Side-chain preferences of a minibinder against a Burkholderiales enamine/imine deaminase

The target was an enamine/imine deaminase from Burkholderiales, with the sequence: MNSTATFYPAPGGMPFSSAVRAGGFLMLSGQIPFGEDKRPLTGPIEEQTHAVLKAIAARLEAVGSSLDDVVKANIWLSDLAHFDAFNKVYASYFKEGSYPVRSLVQAQLVFGVGVEIEVQALDKAV

The 63-residue minibinder that served as the first template had the sequence: EKSILKTAEDAEKLYEEYKGLSDEELRKKFQEFIDEGLMTKEEMYHMSEFMQKMKEEEAEANQ

Backbone model:
């Protein structure tokens, strides 16, 4: 049985995929926080973290998976002083006993946002 | 830092300035910014995502 990959293109023909479905996994490009007005969201890290995790959940649900299927998360914070506030919100989106494996580092982020999250999830499409 | 996209306000300004360009024109313009060190590839990706979100919002508003 041959493995195949499905590539979901980034907007505007940019040389990126927004997501890749391959090998029983969904791999999503990193998400930054956008507000309800569709503009980049800055301000309290808790609000930004909520926005990112809700966006990730919506993208997974659009392809038949959910946050419950996330097995790995890579996190960039603009300032490590945000860690405790970020981590409290982050933990509320996952279930004890099935937290994803995780890497977290400090980095300067686009548009002055405070958080970016990239996930890999199990592909639940049958 | 030389980036033209350091803040959310920068991103909004760039959208307003270039929202009328075709996809090909926009990709070429962003590549020029990357070549000059004014935009990173990560900024290009998230800027294209932002522009798509805004185009969808405008389409919904216009019926």
């Amino acid at each position: 049985m041959n493995s195949t990959a499905t590539f979901y293109p980034a907007p505007g023909g940019m040389p990126f995929s927004s997501a890749v479905r391959a090998g029983g996994f969904l791999m999503l490009s990193g998400q930054i926080p956008f507000g309800e007005d569709k503009r980049p969201l800055t301000g309290p890290i808790e609000e930004q973290t909520h926005a990112v995790l809700k966006a990730i959940a919506a993208r997974l649900e659009a392809v038949g998976s959910s946050l419950d299927d996330v097995v790995k998360a890579n996190i960039w914070l603009s300032d490590l002083a945000h860690f405790d506030a970020f981590n409290k919100v982050y933990a509320s989106y996952f279930k004890e006993g099935s937290y994803p494996v995780r890497s977290l580092v400090q980095a300067q982020l686009v548009f002055g946002v405070g958080v970016e999250i990239e996930v890999q999830a199990l592909d639940k499409a049958v | 830092e030389k980036s033209i996209l350091k803040t959310a306000e920068d991103a909004e300004k760039l959208y307003e300035e270039y929202k009328g360009l075709s996809d090909e024109e926009l990709r070429k313009k962003f590549q020029e910014f990357i070549d000059e060190g004014l935009m990173t590839k990560e900024e290009m990706y998230h800027m294209s995502e932002f522009m798509q979100k805004m185009k969808e919002e405008e389409a919904e508003a216009n019926q």

Every structure and every outcome described here was predicted by computation, and none was measured.

The first step was the swap H46Y in the binder's third helix. His46 lay against target Ile32, Val110 and Phe111 and formed a hydrogen bond with target Glu116. The predicted effect was negative. The variant could not be placed on the target with confidence, perhaps because the longer tyrosine ring fitted poorly in a space that accommodated histidine.

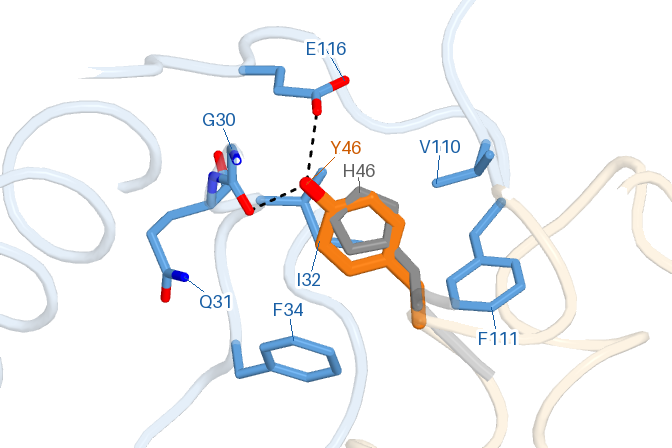
H46Y amid target Ile32, Val110, Phe111 and Glu116, with the old side chain gray, the new one orange and target residues blue. In every panel, a dashed line is a polar contact in that particular model; the discussion ignores those that don't recur across predictions.

The swap K6M altered the binder's N-terminal loop, where the backbone of Lys6 was hydrogen-bonded to that of target Gly112. It was predicted to be severely damaging, and no reliable arrangement of the complex emerged. Methionine offers the same backbone groups as lysine, so this contact did not explain the result.

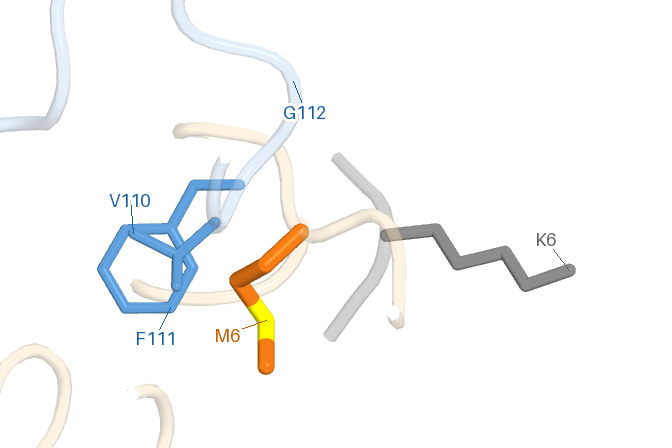
K6M, laid onto the template's pose, near target Val110, Phe111 and Gly112.

In the binder's third helix, E42I replaced a glutamate that only grazed target Val110. The swap was predicted to diminish binding, and it left the binder's position uncertain. The site may have needed a polar group, or the helix may have suffered from a side chain that branches close to the backbone.

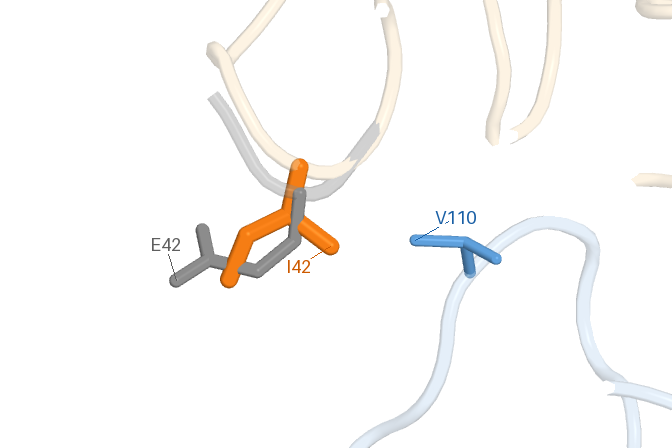
E42I beside target Val110.

The next step, F50Y, added a hydroxyl to a third-helix ring that rested on target Phe34, Lys38, Arg39 and Pro40. It was predicted to be tolerated, with no clear gain, so the template kept phenylalanine. Tyr50 met the same partners, presumably because the ring was preserved. Nearby, binder Glu49 shifted from target Phe34 to Pro11, and binder Glu12 and Met54 stopped packing against target Arg39.

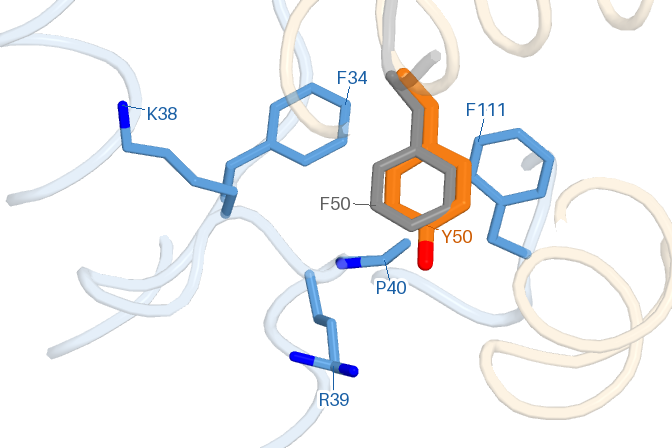
F50Y among target Phe34, Lys38, Arg39, Pro40 and Phe111.

With F50N, the same ring against target Phe34 and Lys38 to Pro40 was exchanged for a small amide. The predicted effect was strongly negative, and no trustworthy bound structure was obtained. Taken with the tyrosine variant, this suggested that the patch called for a broad, largely nonpolar side chain.

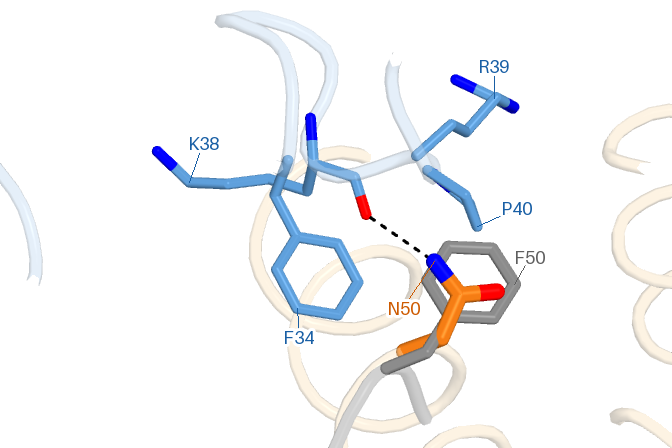
F50N among target Phe34, Lys38, Arg39 and Pro40.

Binder Lys41, early in the third helix, made only marginal contact with target Phe16. Its swap to isoleucine, K41I, was predicted to be harmless but no improvement, and was not carried forward. Ile41 did settle against Phe16, although this added hydrophobic contact apparently counted for little.

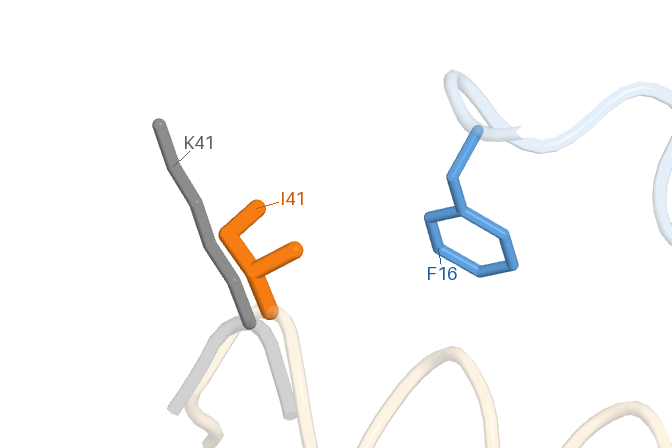
K41I next to target Phe16.

The swap K6I put a branched hydrocarbon at the loop position whose main chain paired with target Gly112. It was predicted to diminish binding sharply, and the complex could not be modelled convincingly. Since straight and branched hydrophobic side chains fared alike, the charge or polarity of binder Lys6 may have mattered in a way its contacts did not reveal.

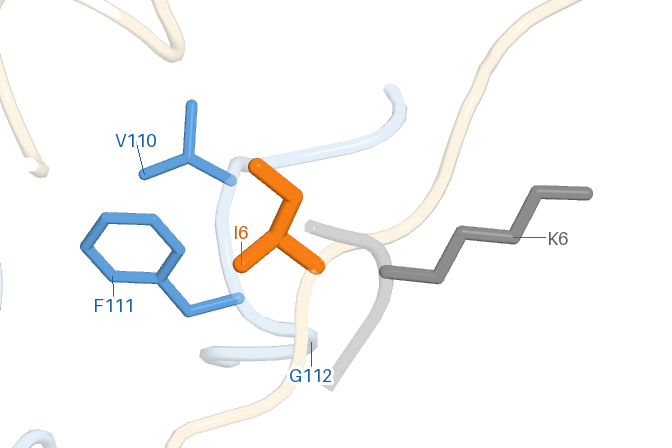
K6I, laid onto the template's pose, near target Val110, Phe111 and Gly112.

Farther along the binder's third helix, Q52M changed a glutamine that leaned on target Pro11. The predicted effect was neutral, and the template stayed as it was. Met52 still touched Pro11, while binder Glu42 gained contact with target Val110 and binder Glu49 left target Phe34. A flexible side chain of similar reach seemed to serve as well without the amide.

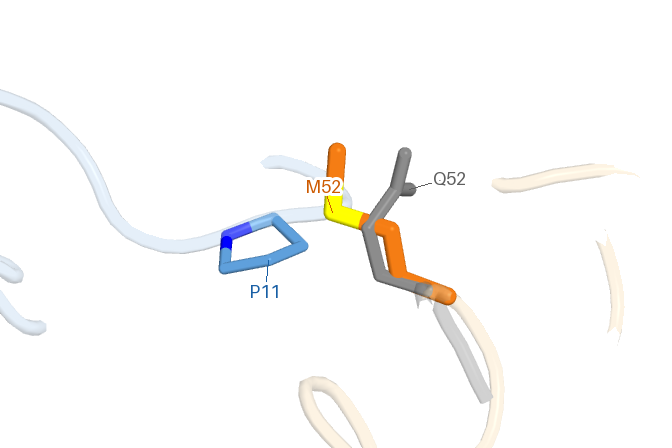
Q52M beside target Pro11.

The step E43V shortened a third-helix glutamate that lay against target Val110 and removed its charge. It was predicted to be harmful. No dependable pose was available for inspection, but valine's shorter reach and weaker preference for helices were both plausible causes.

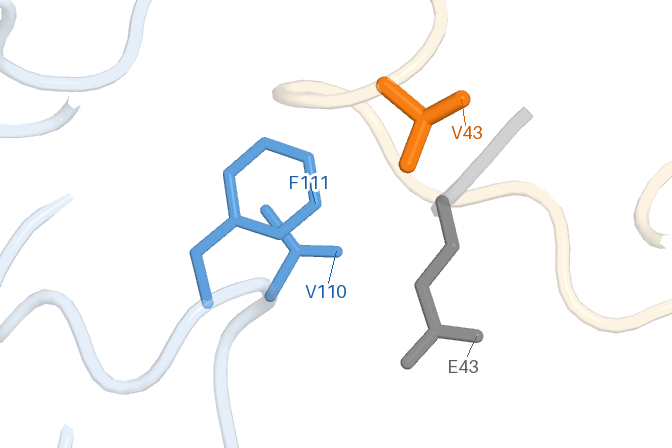
E43V, laid onto the template's pose, near target Val110 and Phe111.

At the binder's N-terminus, E1N replaced a glutamate that had no consistent contact with the target. The swap was predicted to be advantageous, and the variant became the template. Asn1 merely brushed target Gln108, too faint a contact to explain the gain. Removing a negative charge from the loop may have contributed.

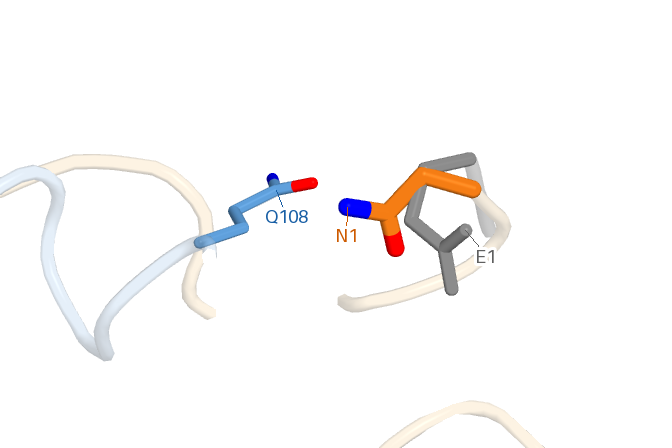
E1N near target Gln108.

The swap A8P fell in the binder's first helix, where Ala8 touched target Pro40 and shared a backbone hydrogen bond with target Phe111. It was predicted to boost binding and joined E1N in the template. Pro8, which has no backbone amide hydrogen, gave up that bond but lay against both Pro40 and Thr42 of the target. Binder Glu57 gained a salt bridge to target Arg39, while binder Phe50, Met54 and Glu57 lost contact with target Lys38. The wider packing, the new ion pair or a stiffer start to the helix may have outweighed these losses.

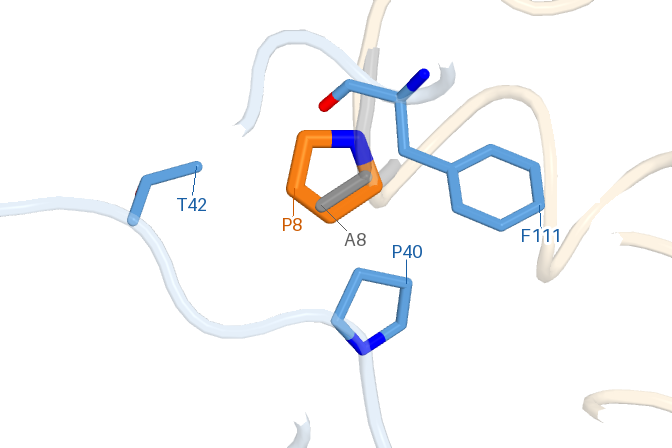
A8P with target Pro40, Thr42 and Phe111.

On this template, Q52I placed isoleucine at the third-helix position where glutamine met target Pro11. The predicted effect was negative. Ile52 retained that contact, and binder Arg27 even gained a hydrogen bond to the backbone of target Gly13, so the contacts offered no explanation. Because methionine had been tolerated, branching near the helix backbone was a likelier cause than hydrophobicity.

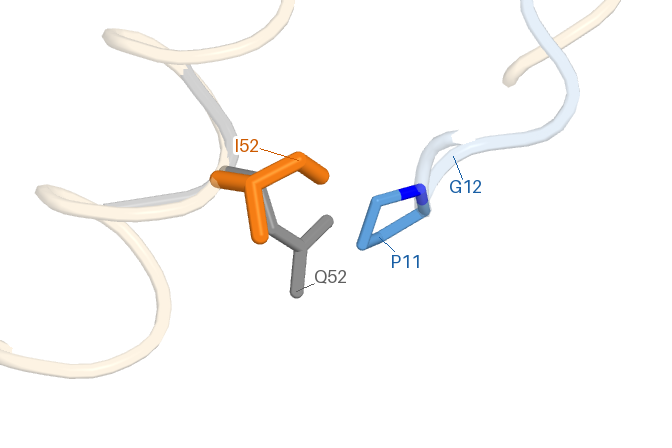
Q52I beside target Pro11 and Gly12.

In the N-terminal loop, L5P replaced a leucine that both packed against target Phe111 and hydrogen-bonded to it, backbone to backbone. This swap was predicted to be very harmful. Pro5 still touched Phe111, but the hydrogen bond was gone. Elsewhere, binder Glu49 left target Pro11 and binder Arg27 bonded to the backbone of target Gly13. Proline cannot donate a backbone hydrogen bond and restricts the chain's shape, which probably disrupted the pairing of the two loops.

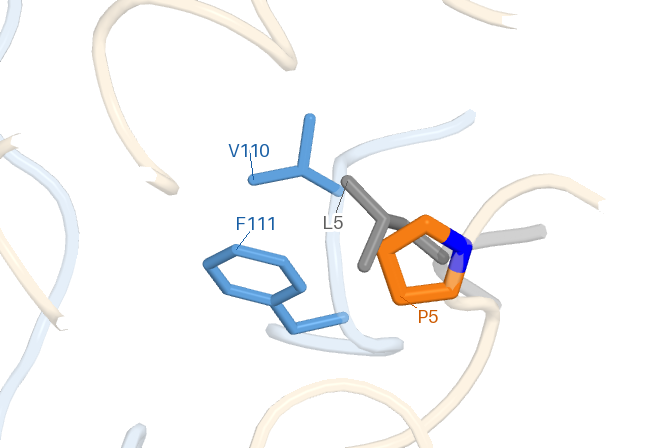
L5P against target Val110 and Phe111.

The swap H46Y was then repeated on the template carrying E1N and A8P, again replacing the histidine that touched target Ile32, Val110 and Phe111 and bonded to Glu116. It was predicted to be highly damaging. Tyr46 kept those partners and reached farther, forming hydrogen bonds to the backbone of target Gly30 and Gln31. However, binder Lys41 lost target Phe16, and binder Glu49 lost both its contact with target Pro11 and a salt bridge to target Arg59. The larger ring may have won its local contacts by displacing the rest of the helix.

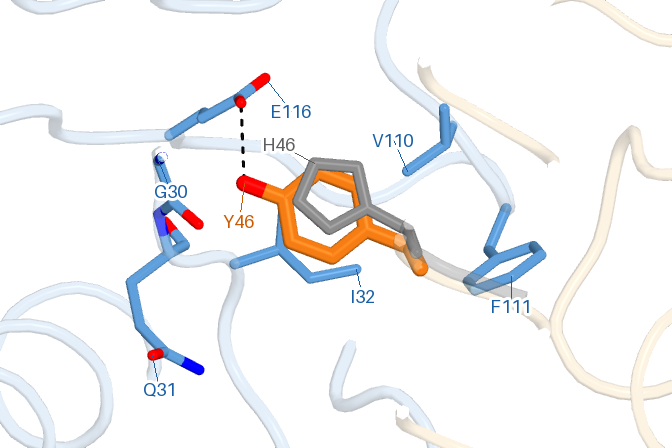
H46Y amid target Gly30, Gln31, Ile32, Val110, Phe111 and Glu116.

Another step revisited E43V, with binder Glu43 still resting on target Val110. On this template the predicted effect was strongly negative. Val43 kept the contact, and the only other change was that binder Lys53 no longer lay near the like-charged target Arg59. Neither observation accounted for the penalty, which may have arisen within the binder's own helix.

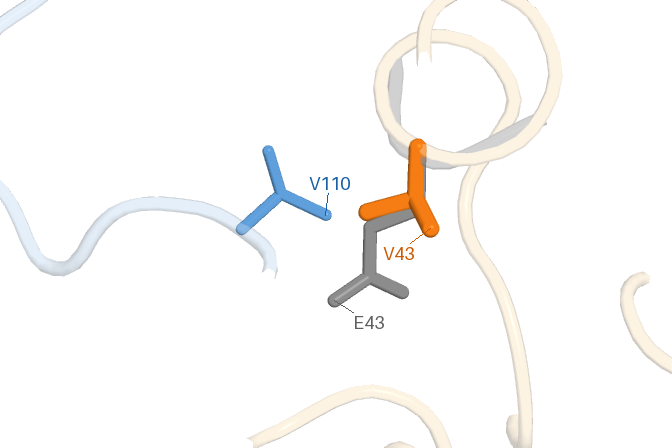
E43V beside target Val110.

Binder Glu12, in the first helix, lay along target Arg39 and formed a salt bridge with it. The swap E12Y was predicted to diminish binding. Tyr12 still touched the arginine but could not pair with its charge, and binder Phe50, Met54 and Glu57 all lost their interactions with it. The bulky ring probably unsettled a target side chain shared by the binder's first and third helices.

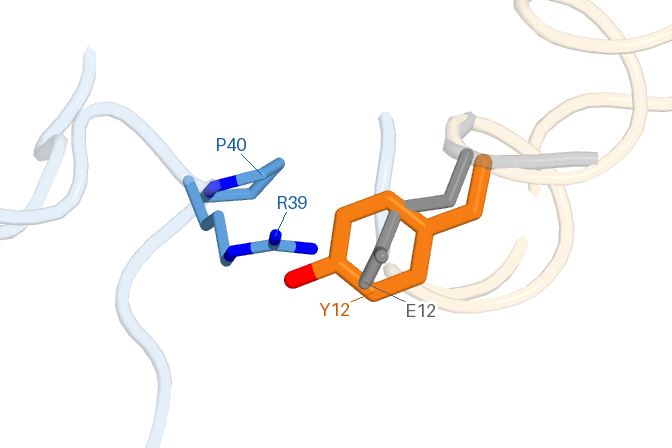
E12Y near target Arg39 and Pro40.

The swap E49Q neutralized a third-helix glutamate that touched target Pro11 and formed a salt bridge with target Arg59. It was predicted to be damaging. Gln49 preserved the Pro11 contact but not the ion pair, and binder Lys53 ceased to lie close to Arg59. As glutamine and glutamate are nearly the same shape, the missing charge was the likely cause.

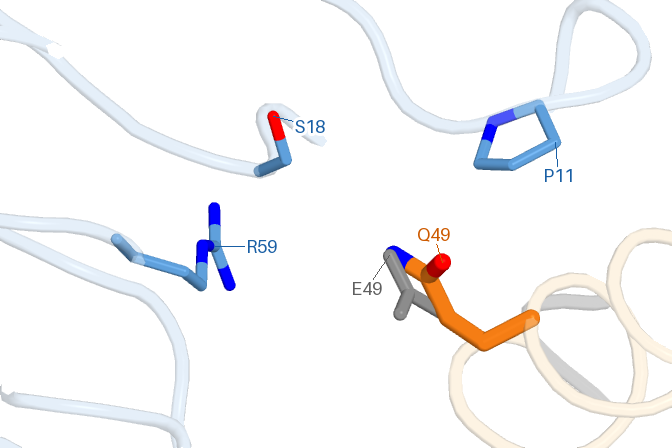
E49Q with target Pro11, Ser18 and Arg59.

The step E42N put a shorter, neutral side chain in place of binder Glu42, which in this template sat near the likewise negative target Glu116. It was predicted to be helpful and was taken into the template. Asn42 formed a hydrogen bond with Glu116, apparently turning a repulsion into an attraction, which isoleucine could not have done. In addition, binder His46 packed against target Glu116, binder Met54 regained target Lys38, and binder Lys53 was no longer near target Arg59.

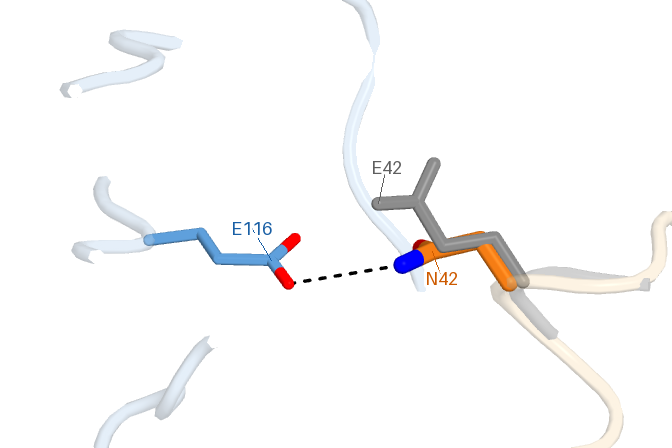
E42N beside target Glu116.

With E12Q, the first-helix glutamate that packed and paired with target Arg39 became an amide. The swap was predicted to be tolerated, without advantage, and the template retained Glu12. Gln12 held the arginine through a hydrogen bond instead. Set beside the tyrosine variant, this implied that a slender polar partner mattered more here than a formal charge.

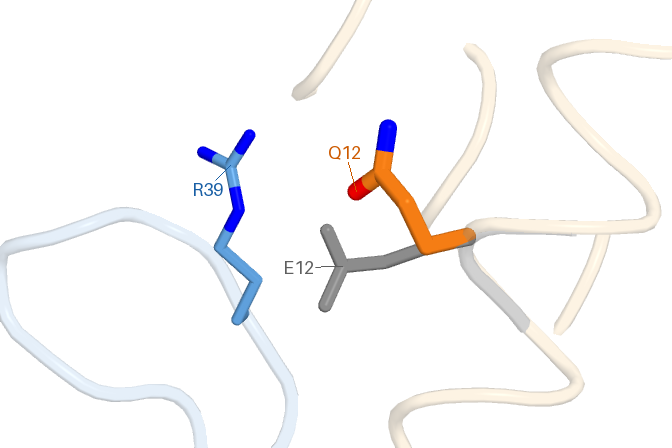
E12Q beside target Arg39.

The best design overall carried E1N, A8P and E42N. Their combined predicted effect relative to the starting design was strongly positive, and the interface was modelled with confidence. Its sequence was: NKSILKTPEDAEKLYEEYKGLSDEELRKKFQEFIDEGLMTKNEMYHMSEFMQKMKEEEAEANQ

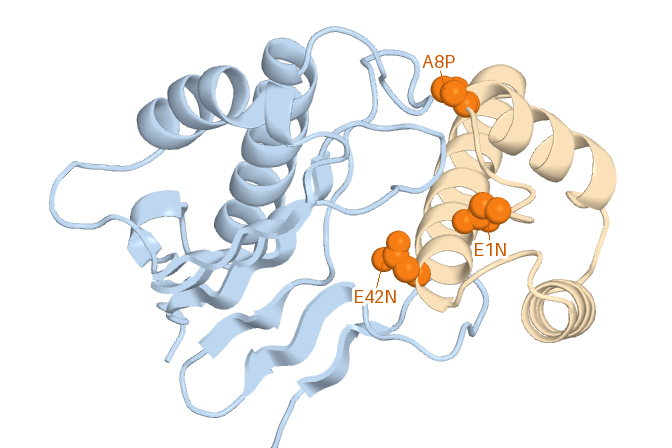
The whole final complex, with the target pale blue, the binder pale orange and the side chains changed by E1N, A8P and E42N as orange spheres.

Overall, the predictions favored a binder whose N-terminal loop paired, through the backbone of Leu5 and Lys6, with target Phe111 and Gly112. They preferred asparagine to glutamate at position 1, and proline at position 8 against target Pro40 and Thr42. The third helix carried most of the interface. There the favored residues were a small neutral hydrogen-bond donor at 42 and histidine at 46, both facing target Glu116, glutamate at 43, an acid at 49 for target Arg59, and an aromatic ring at 50 against target Phe34 and Pro40. Position 12 accepted glutamate or glutamine opposite target Arg39, position 41 lysine or isoleucine, and position 52 glutamine or methionine. Binder Phe30, Met44 and Tyr45 covered the target loop around Met14 and Phe16 but were never varied.

The predictions disfavored proline at binder position 5, hydrophobic replacements for Lys6, side chains branched near the backbone at 42, 43 and 52, a small polar residue at 50, and tyrosine at 12 or 46. Added contacts alone did not ensure better predicted binding, particularly when they came at the expense of interactions elsewhere along the interface.